The target is a Rap1a immunity protein domain-containing protein from Pseudomonadota.

Target sequence: MKWAIRSAVLASVAFLSVGATSEMTAGQFLAAMNKAESLGPAALMSSDVRALRAESERVLTLYRSDVAKQAKAGGPRHSCPPPKGQGKMKGEELKTYLTGLPAAKKKQPFRTALYDFMKQKYPCK

Starting binder sequence: SELMKKIEALKKEIRKLGEELEEEVDKDNDDTKKVKELLEEIFEEIIEYAKAIAEAGVKDEEMDKLVFKLILFILLKLLFVPV

Folding the sequences together gives this model.
């Protein structure tokens, strides 16, 4: 009976471990960027790059949905990114932005940091 | 050595593909299919380069920076999808 409870606890622990990979803080995203840079070409096969890709894709999907909803509603948009193919964001810009964040803001979700970065880079008007 | 010749050929190919990718995405009306094909080709070449330099026990910091930029470029391409 107590060992069945241990199995349920192990499942919970496994979930907590995966949780760290499903949503990253700004600081964790930056750390993965720095690790990938130091790995050179091996970074491509690293868990760091897989995490960066998954988090970027997740956050960008949310961002695109949010801004599209705001545009359709006719109200103010959070930010005004250029159409596809016209905007150029370099990884160095994002890395510099995250590096410069205060420690408190590095503990916030990467999503929050990316939205703030997009507002700063692509203000409306 | 034959391995070092392979490494130099891979460096040249990665530089060439990186330039082609940047040229294509700089267009006002880029070809999404061509961009995907370039990204796939760059990934394959970077993997082969990584294997070759690991076998040779060599490191090229200039290529490391280029490869990091290409990896980030691939990741960040998604940020410019129209809304």
């Amino acid at each position: 009976m107590k060992w069945a409870i241990r199995s349920a606890v192990l499942a919970s622990v496994a979930f907590l471990s995966v949780g760290a990979t499903s949503e990253m803080t700004a600081g964790q995203f930056l750390a993965a960027m720095n690790k990938a840079e130091s790995l050179g070409p091996a970074a491509l096969m690293s868990s760091d790059v897989r995490a960066l890709r998954a988090e970027s894709e997740r956050v960008l999907t949310l961002y695109r949905s949010d801004v599209a909803k705001q545009a359709k509603a006719g109200g103010p948009r959070h930010s005004c990114p250029p159409p596809k193919g016209q905007g150029k964001m370099k990884g160095e810009e994002l890395k510099t932005y995250l590096t410069g964040l205060p420690a408190a803001k590095k503990k916030q979700p990467f999503r929050t940091a990316l939205y703030d970065f997009m507002k700063q880079k692509y203000p409306c008007k | 050595s034959e391995l070092m010749k392979k490494i130099e050929a891979l460096k040249k190919e990665i530089r060439k593909l990186g330039e082609e990718l940047e040229e294509e995405v700089d267009k006002d009306n880029d070809d999404t299919k061509k961009v995907k094909e370039l990204l796939e080709e760059i990934f394959e070449e970077i993997i082969e380069y990584a294997k070759a330099i690991a076998e040779a026990g060599v490191k090229d910091e200039e290529m490391d920076k280029l490869v990091f930029k290409l990896i980030l470029f691939i990741l960040l391409k998604l940020l410019f999808v129209p809304v």

Every structure and outcome described here comes from computational prediction rather than measurement.

## Candidate 1

Q: How does L79E, in the binder's third helix, compare with the starting sequence?

A: It is a better predicted binder and becomes the parent sequence. Glu79 rests against target Leu60, just as the leucine does, while the binder shifts position. That shared contact does not explain the gain.

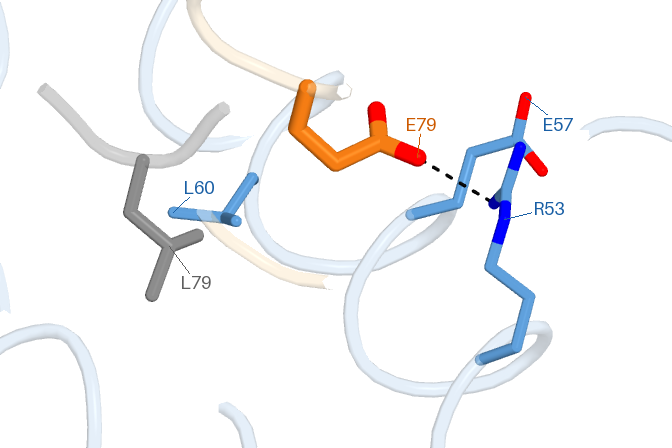
L79E near target Arg53, Glu57 and Leu60, with the old binder overlaid on the new pose (old side chain gray, new orange, target residues blue). In every panel, a dashed line is a polar contact in that particular model; a bond that most other predictions lack is treated as absent in the text.

## Candidate 2

Q: What does F68Q in helix 3 do?

A: It is predicted to weaken binding greatly and is dropped. The binder's Phe68 lies against target Met33, Ala36 and Glu37, whereas the glutamine variant cannot be placed reliably. A polar amide probably cannot replace the ring's broad nonpolar surface.

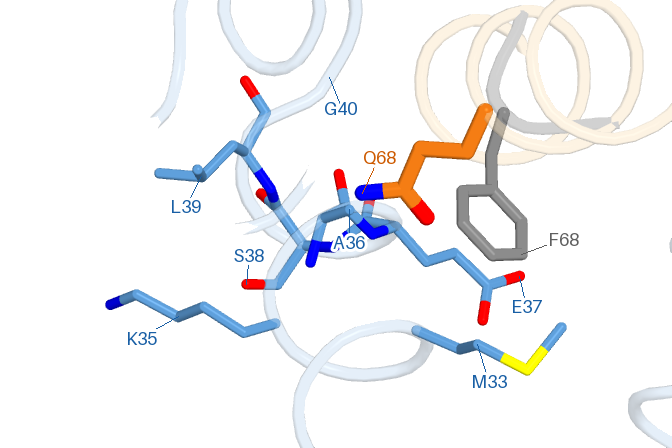
F68Q overlaid on the earlier pose, near target Met33, Ala36 and Glu37.

## Candidate 3

Q: How do I53V in helix 2 and K77Y in helix 3 fare together?

A: The candidate ranks about the same, so the parent sequence stays. The shorter Val53 only grazes target Pro41, and Tyr77 gives up the lysine's hydrogen bond to the backbone of target Gly87. The binder shifts and its Pro82 meets target Lys84, perhaps offsetting those losses.

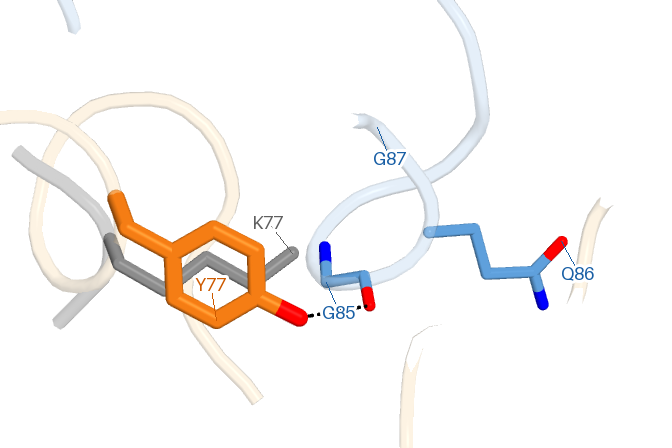
K77Y beside target Gly85, Gln86 and Gly87.

## Candidate 4

Q: What follows from E44G in helix 2 with D64S in helix 3?

A: The pair ranks far worse and is discarded. In the parent sequence, Glu44 brushes target Arg6 and Asp64 sits against target Gly40; the variant's placement is uncertain. Glycine may destabilize its helix, but the two mutations' effects cannot be separated.

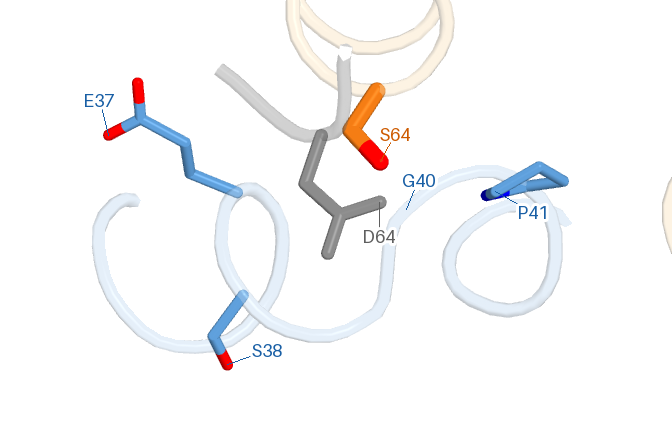
D64S near target Glu37, Ser38, Gly40 and Pro41.

## Candidate 5

Q: How does E79M in helix 3 affect the design?

A: It gives a poorer predicted binder, so Glu79 remains. Methionine keeps the contact with target Leu60 and adds target Ser56, so lost packing is not the evident cause. With both leucine and methionine trailing glutamate, this position seems to prefer a polar or acidic group.

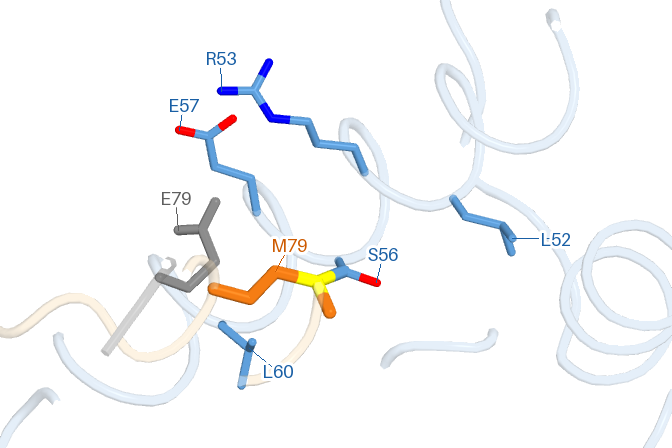
E79M near target Ser56, Glu57 and Leu60.

## Candidate 6

Q: What happens with F43E in helix 2 and L78E in helix 3?

A: Together they are predicted to strengthen binding greatly, and both enter the parent sequence. Glu43 loses the phenylalanine's contact with target Val9, keeps target Leu44 and forms a salt bridge with target Arg53. Binder position 78 trades a faint contact with target Leu10 for one with target Glu57.

The binder also shifts: its Glu79 pairs with target Arg64 and its Phe68 reaches target Lys95, although its Asp64 leaves target Gly40. Matching acids to the target's arginines plausibly helps, but neither mutation is tested alone.

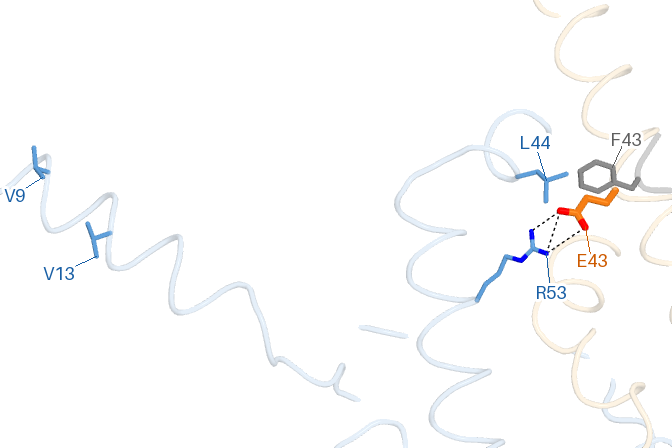
F43E with target Val9, Val13, Leu44 and Arg53.

## Candidate 7

Q: Where does F68I in helix 3 rank?

A: It ranks worse and is not kept. Isoleucine touches target Glu37 and Gly40 but loses the ring's contacts with target Met33, Ala36 and Lys95. Taken with F68Q, this suggests that the site favors a large, flat side chain and that hydrophobicity alone is insufficient.

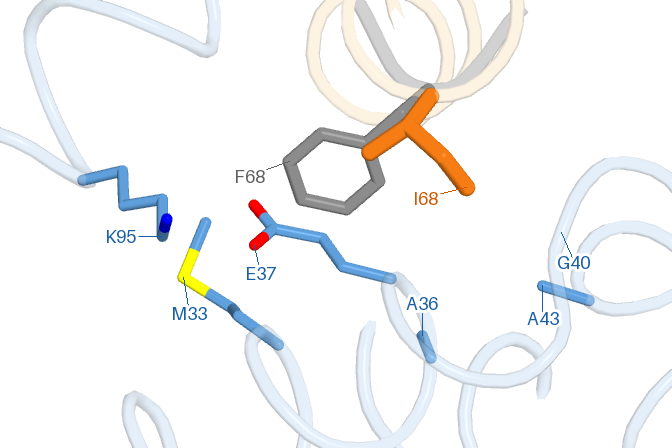
F68I among target Met33, Ala36, Glu37, Gly40 and Lys95.

## Candidate 8

Q: What is the effect of I46F in helix 2 plus V81E in the binder's tail?

A: Binding is predicted to weaken, and the parent sequence stands. Phe46 still meets target Leu44, and Glu81, like valine, only skims target Lys84 and Gly85. However, binder Ile47 loses target Leu44 and Met45, and binder Ile53 loses target Pro41. The bulkier ring may disturb how helix 2 sits, though V81E could also contribute.

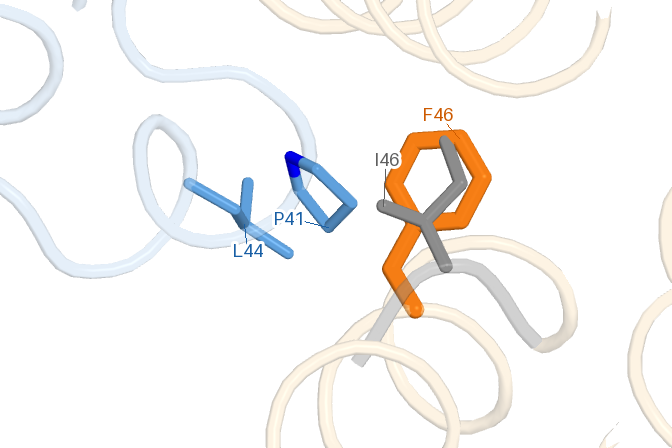
I46F beside target Pro41 and Leu44.

## Candidate 9

Q: How does the binder respond to A50Y in helix 2 and V81H in the tail?

A: It becomes a poorer predicted binder, so neither mutation stays. Tyr50 extends alanine's contact with target Pro41 to target Ala42 and Met45. His81, more engaged than valine, touches target Lys88 and makes a backbone hydrogen bond with target Met89. Binder Val25 loses its backbone bond to target Lys88, but the contacts offer no clear explanation overall.

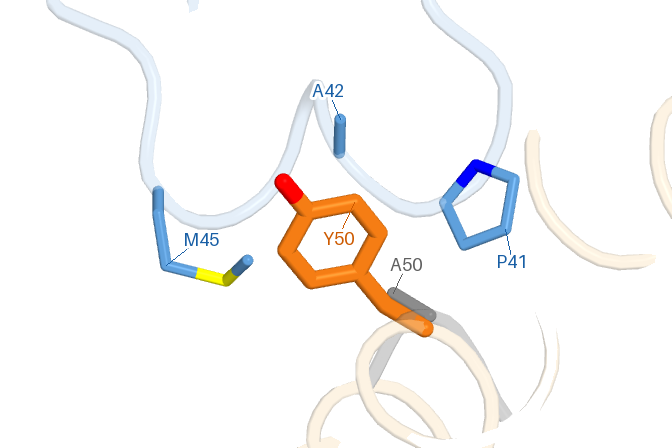
A50Y with target Pro41, Ala42 and Met45.

## Candidate 10

Q: What does L72R in helix 3 bring?

A: It ranks worse, and Leu72 is retained. Leucine lies against target Gly91 and Glu92. Arginine keeps those contacts, reaches target Met33 and forms a salt bridge with target Glu37, but also brings its positive charge close to target Lys95, which binder Phe68 no longer touches. Repulsion and disturbed packing may outweigh the new ion pair.

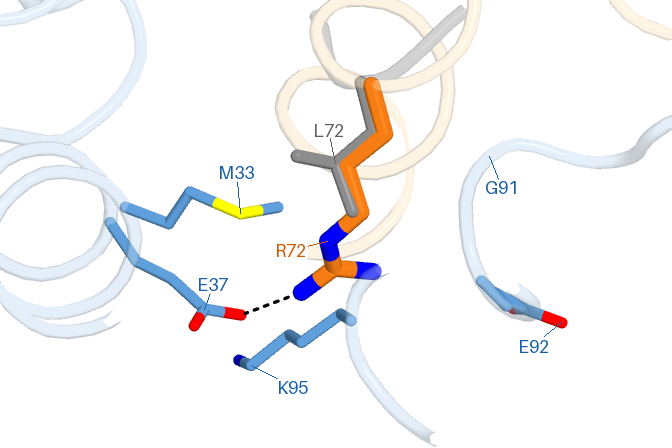
L72R among target Met33, Glu37, Gly91, Glu92 and Lys95.

## Candidate 11

Q: How does D30P, in the loop after helix 1, fare?

A: It is predicted to strengthen binding and joins the parent sequence. Aspartate lightly touches target Gly85, Gln86 and Lys88, while proline grazes only the last. Elsewhere, binder Phe80 gains contact with target Gly87. Because proline restricts the backbone, the benefit may come from loop shape more than direct contact.

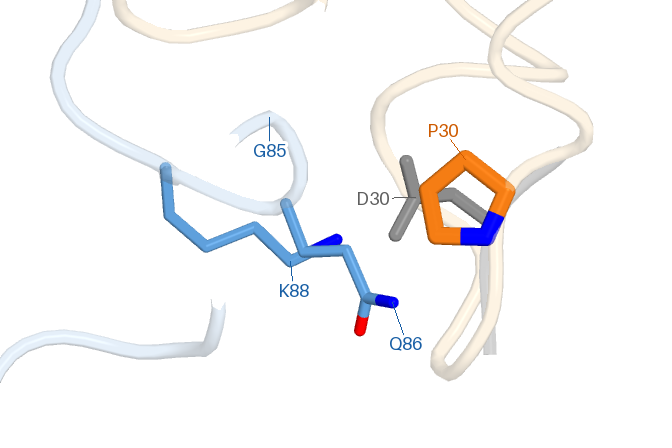
D30P near target Gly85, Gln86 and Lys88.

## Candidate 12

Q: What comes of L76A and F80Y, both in helix 3?

A: The result is a poorer predicted binder, which is set aside. Leu76 nestles against target Met89 and Leu94, whereas alanine makes no lasting contact. Tyr80 replaces phenylalanine's contact with target Gly87 with a hydrogen bond to the backbone of target Met89. Lost hydrophobic packing is a plausible cost, although L76A is not isolated.

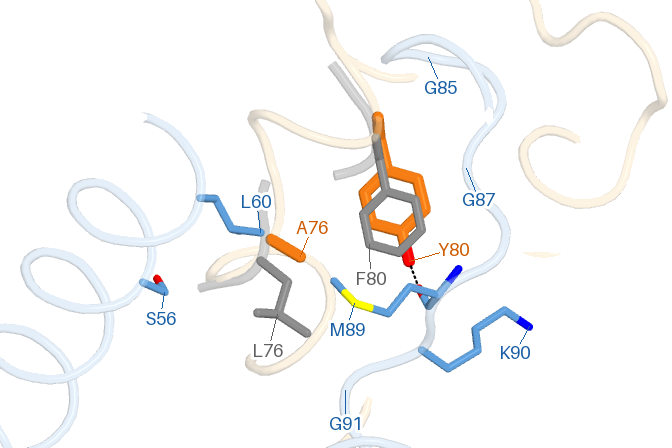
F80Y and L76A near target Leu60, Gly87, Met89 and Lys90.

## Candidate 13

Q: How do D64L in helix 3 and P82H in the tail compare with the parent sequence?

A: They rank worse and are not carried forward. Leu64 settles against target Pro41, which aspartate hardly reaches, and His82 makes a backbone hydrogen bond with target Gly85, where proline simply rests. Meanwhile, binder Leu76 loses target Leu94 and binder Glu78 loses target Leu60. These losses along helix 3 may outweigh the local gains.

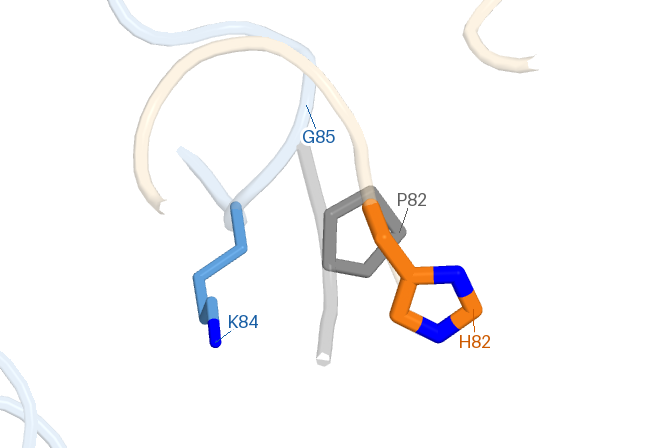
P82H beside target Lys84 and Gly85.

## Candidate 14

Q: What does N29L do in the loop after helix 1?

A: Predicted binding is essentially unchanged, so Asn29 stays. Either side chain only brushes target Gln86, which suggests that this position contributes little to the interface.

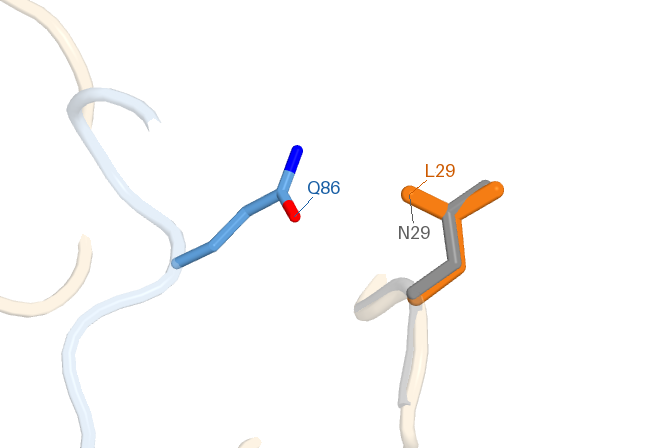
N29L next to target Gln86.

## Candidate 15

Q: Where does P82G in the tail rank?

A: It comes out about level with the parent sequence and is not adopted. Glycine loosens proline's contact with target Gly85, while binder Thr32 meets that residue and binder Leu76 and Phe80 reach target Lys90. Leu76 also loses target Leu94, and the changes appear to balance.

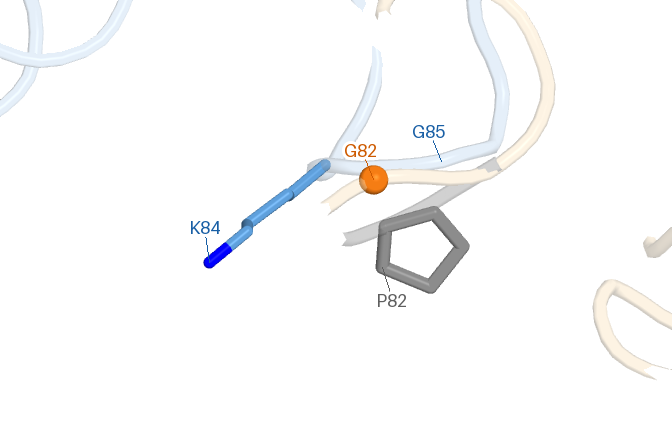
P82G near target Lys84 and Gly85.

## Candidate 16

Q: What is the outcome of K69Y with I71S in helix 3?

A: The pair is predicted to weaken binding sharply and is rejected. Binder position 69 moves from target Glu92 to target Gly91. Ile71 touches target Leu44 and Val49, but serine reaches only the leucine. Binder Asp26 also loses its salt bridge with target Lys90. A small polar residue probably suits the hydrophobic patch poorly, though either mutation could be responsible.

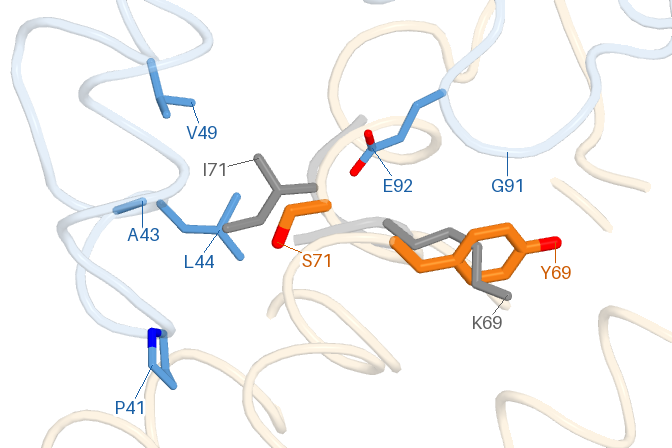
I71S and K69Y with target Leu44, Val49, Gly91 and Glu92.

## The resulting design

Candidate 11 is the best overall. It carries D30P, F43E, L78E and L79E and is a far better predicted binder than the start.

Final sequence: SELMKKIEALKKEIRKLGEELEEEVDKDNPDTKKVKELLEEIEEEIIEYAKAIAEAGVKDEEMDKLVFKLILFILLKEEFVPV

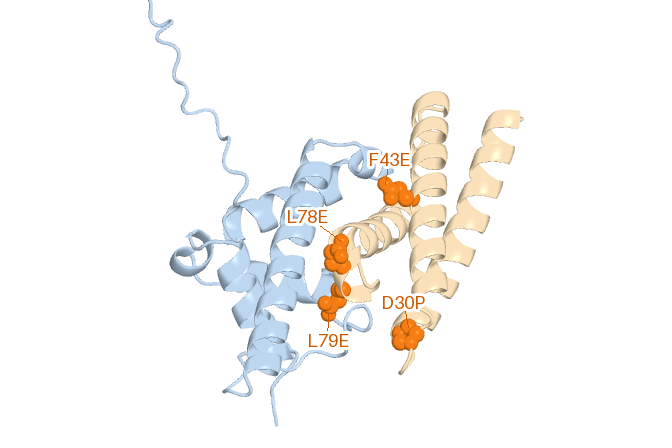
The whole final complex, with the target pale blue, the binder pale orange and side chains that differ from the start as orange spheres.

## What this target wants

The predictions favor a largely hydrophobic face on binder helices 2 and 3. On helix 2, Ile46, Ile47, Tyr49, Ala50 and Ile53 cover the target patch of Pro41, Leu44 and Met45. On helix 3, aromatic Phe68 is preferred beside target Ala36, Glu37 and Lys95, while binder Ile71, Leu72, Leu75 and Leu76 supply aliphatic packing.

Around that face, the predictions favor glutamate at binder position 79, which in the final model hydrogen-bonds to target Tyr122 and the target backbone from Gly87 to Met89. Binder Glu43 and Glu78 are favored as a pair: the former bridges to target Arg53, though the latter lies near the like charge of target Glu57. Proline suits binder loop position 30, while positions 29 and 82 show some tolerance.

The predictions argue against glutamine or isoleucine at binder position 68, arginine at 72, and leucine or methionine at 79. Less certainly, since the evidence comes from paired mutations, they also disfavor shrinking positions 71 and 76, placing bulky rings at 46 and 50, and combining glycine at 44 with serine at 64.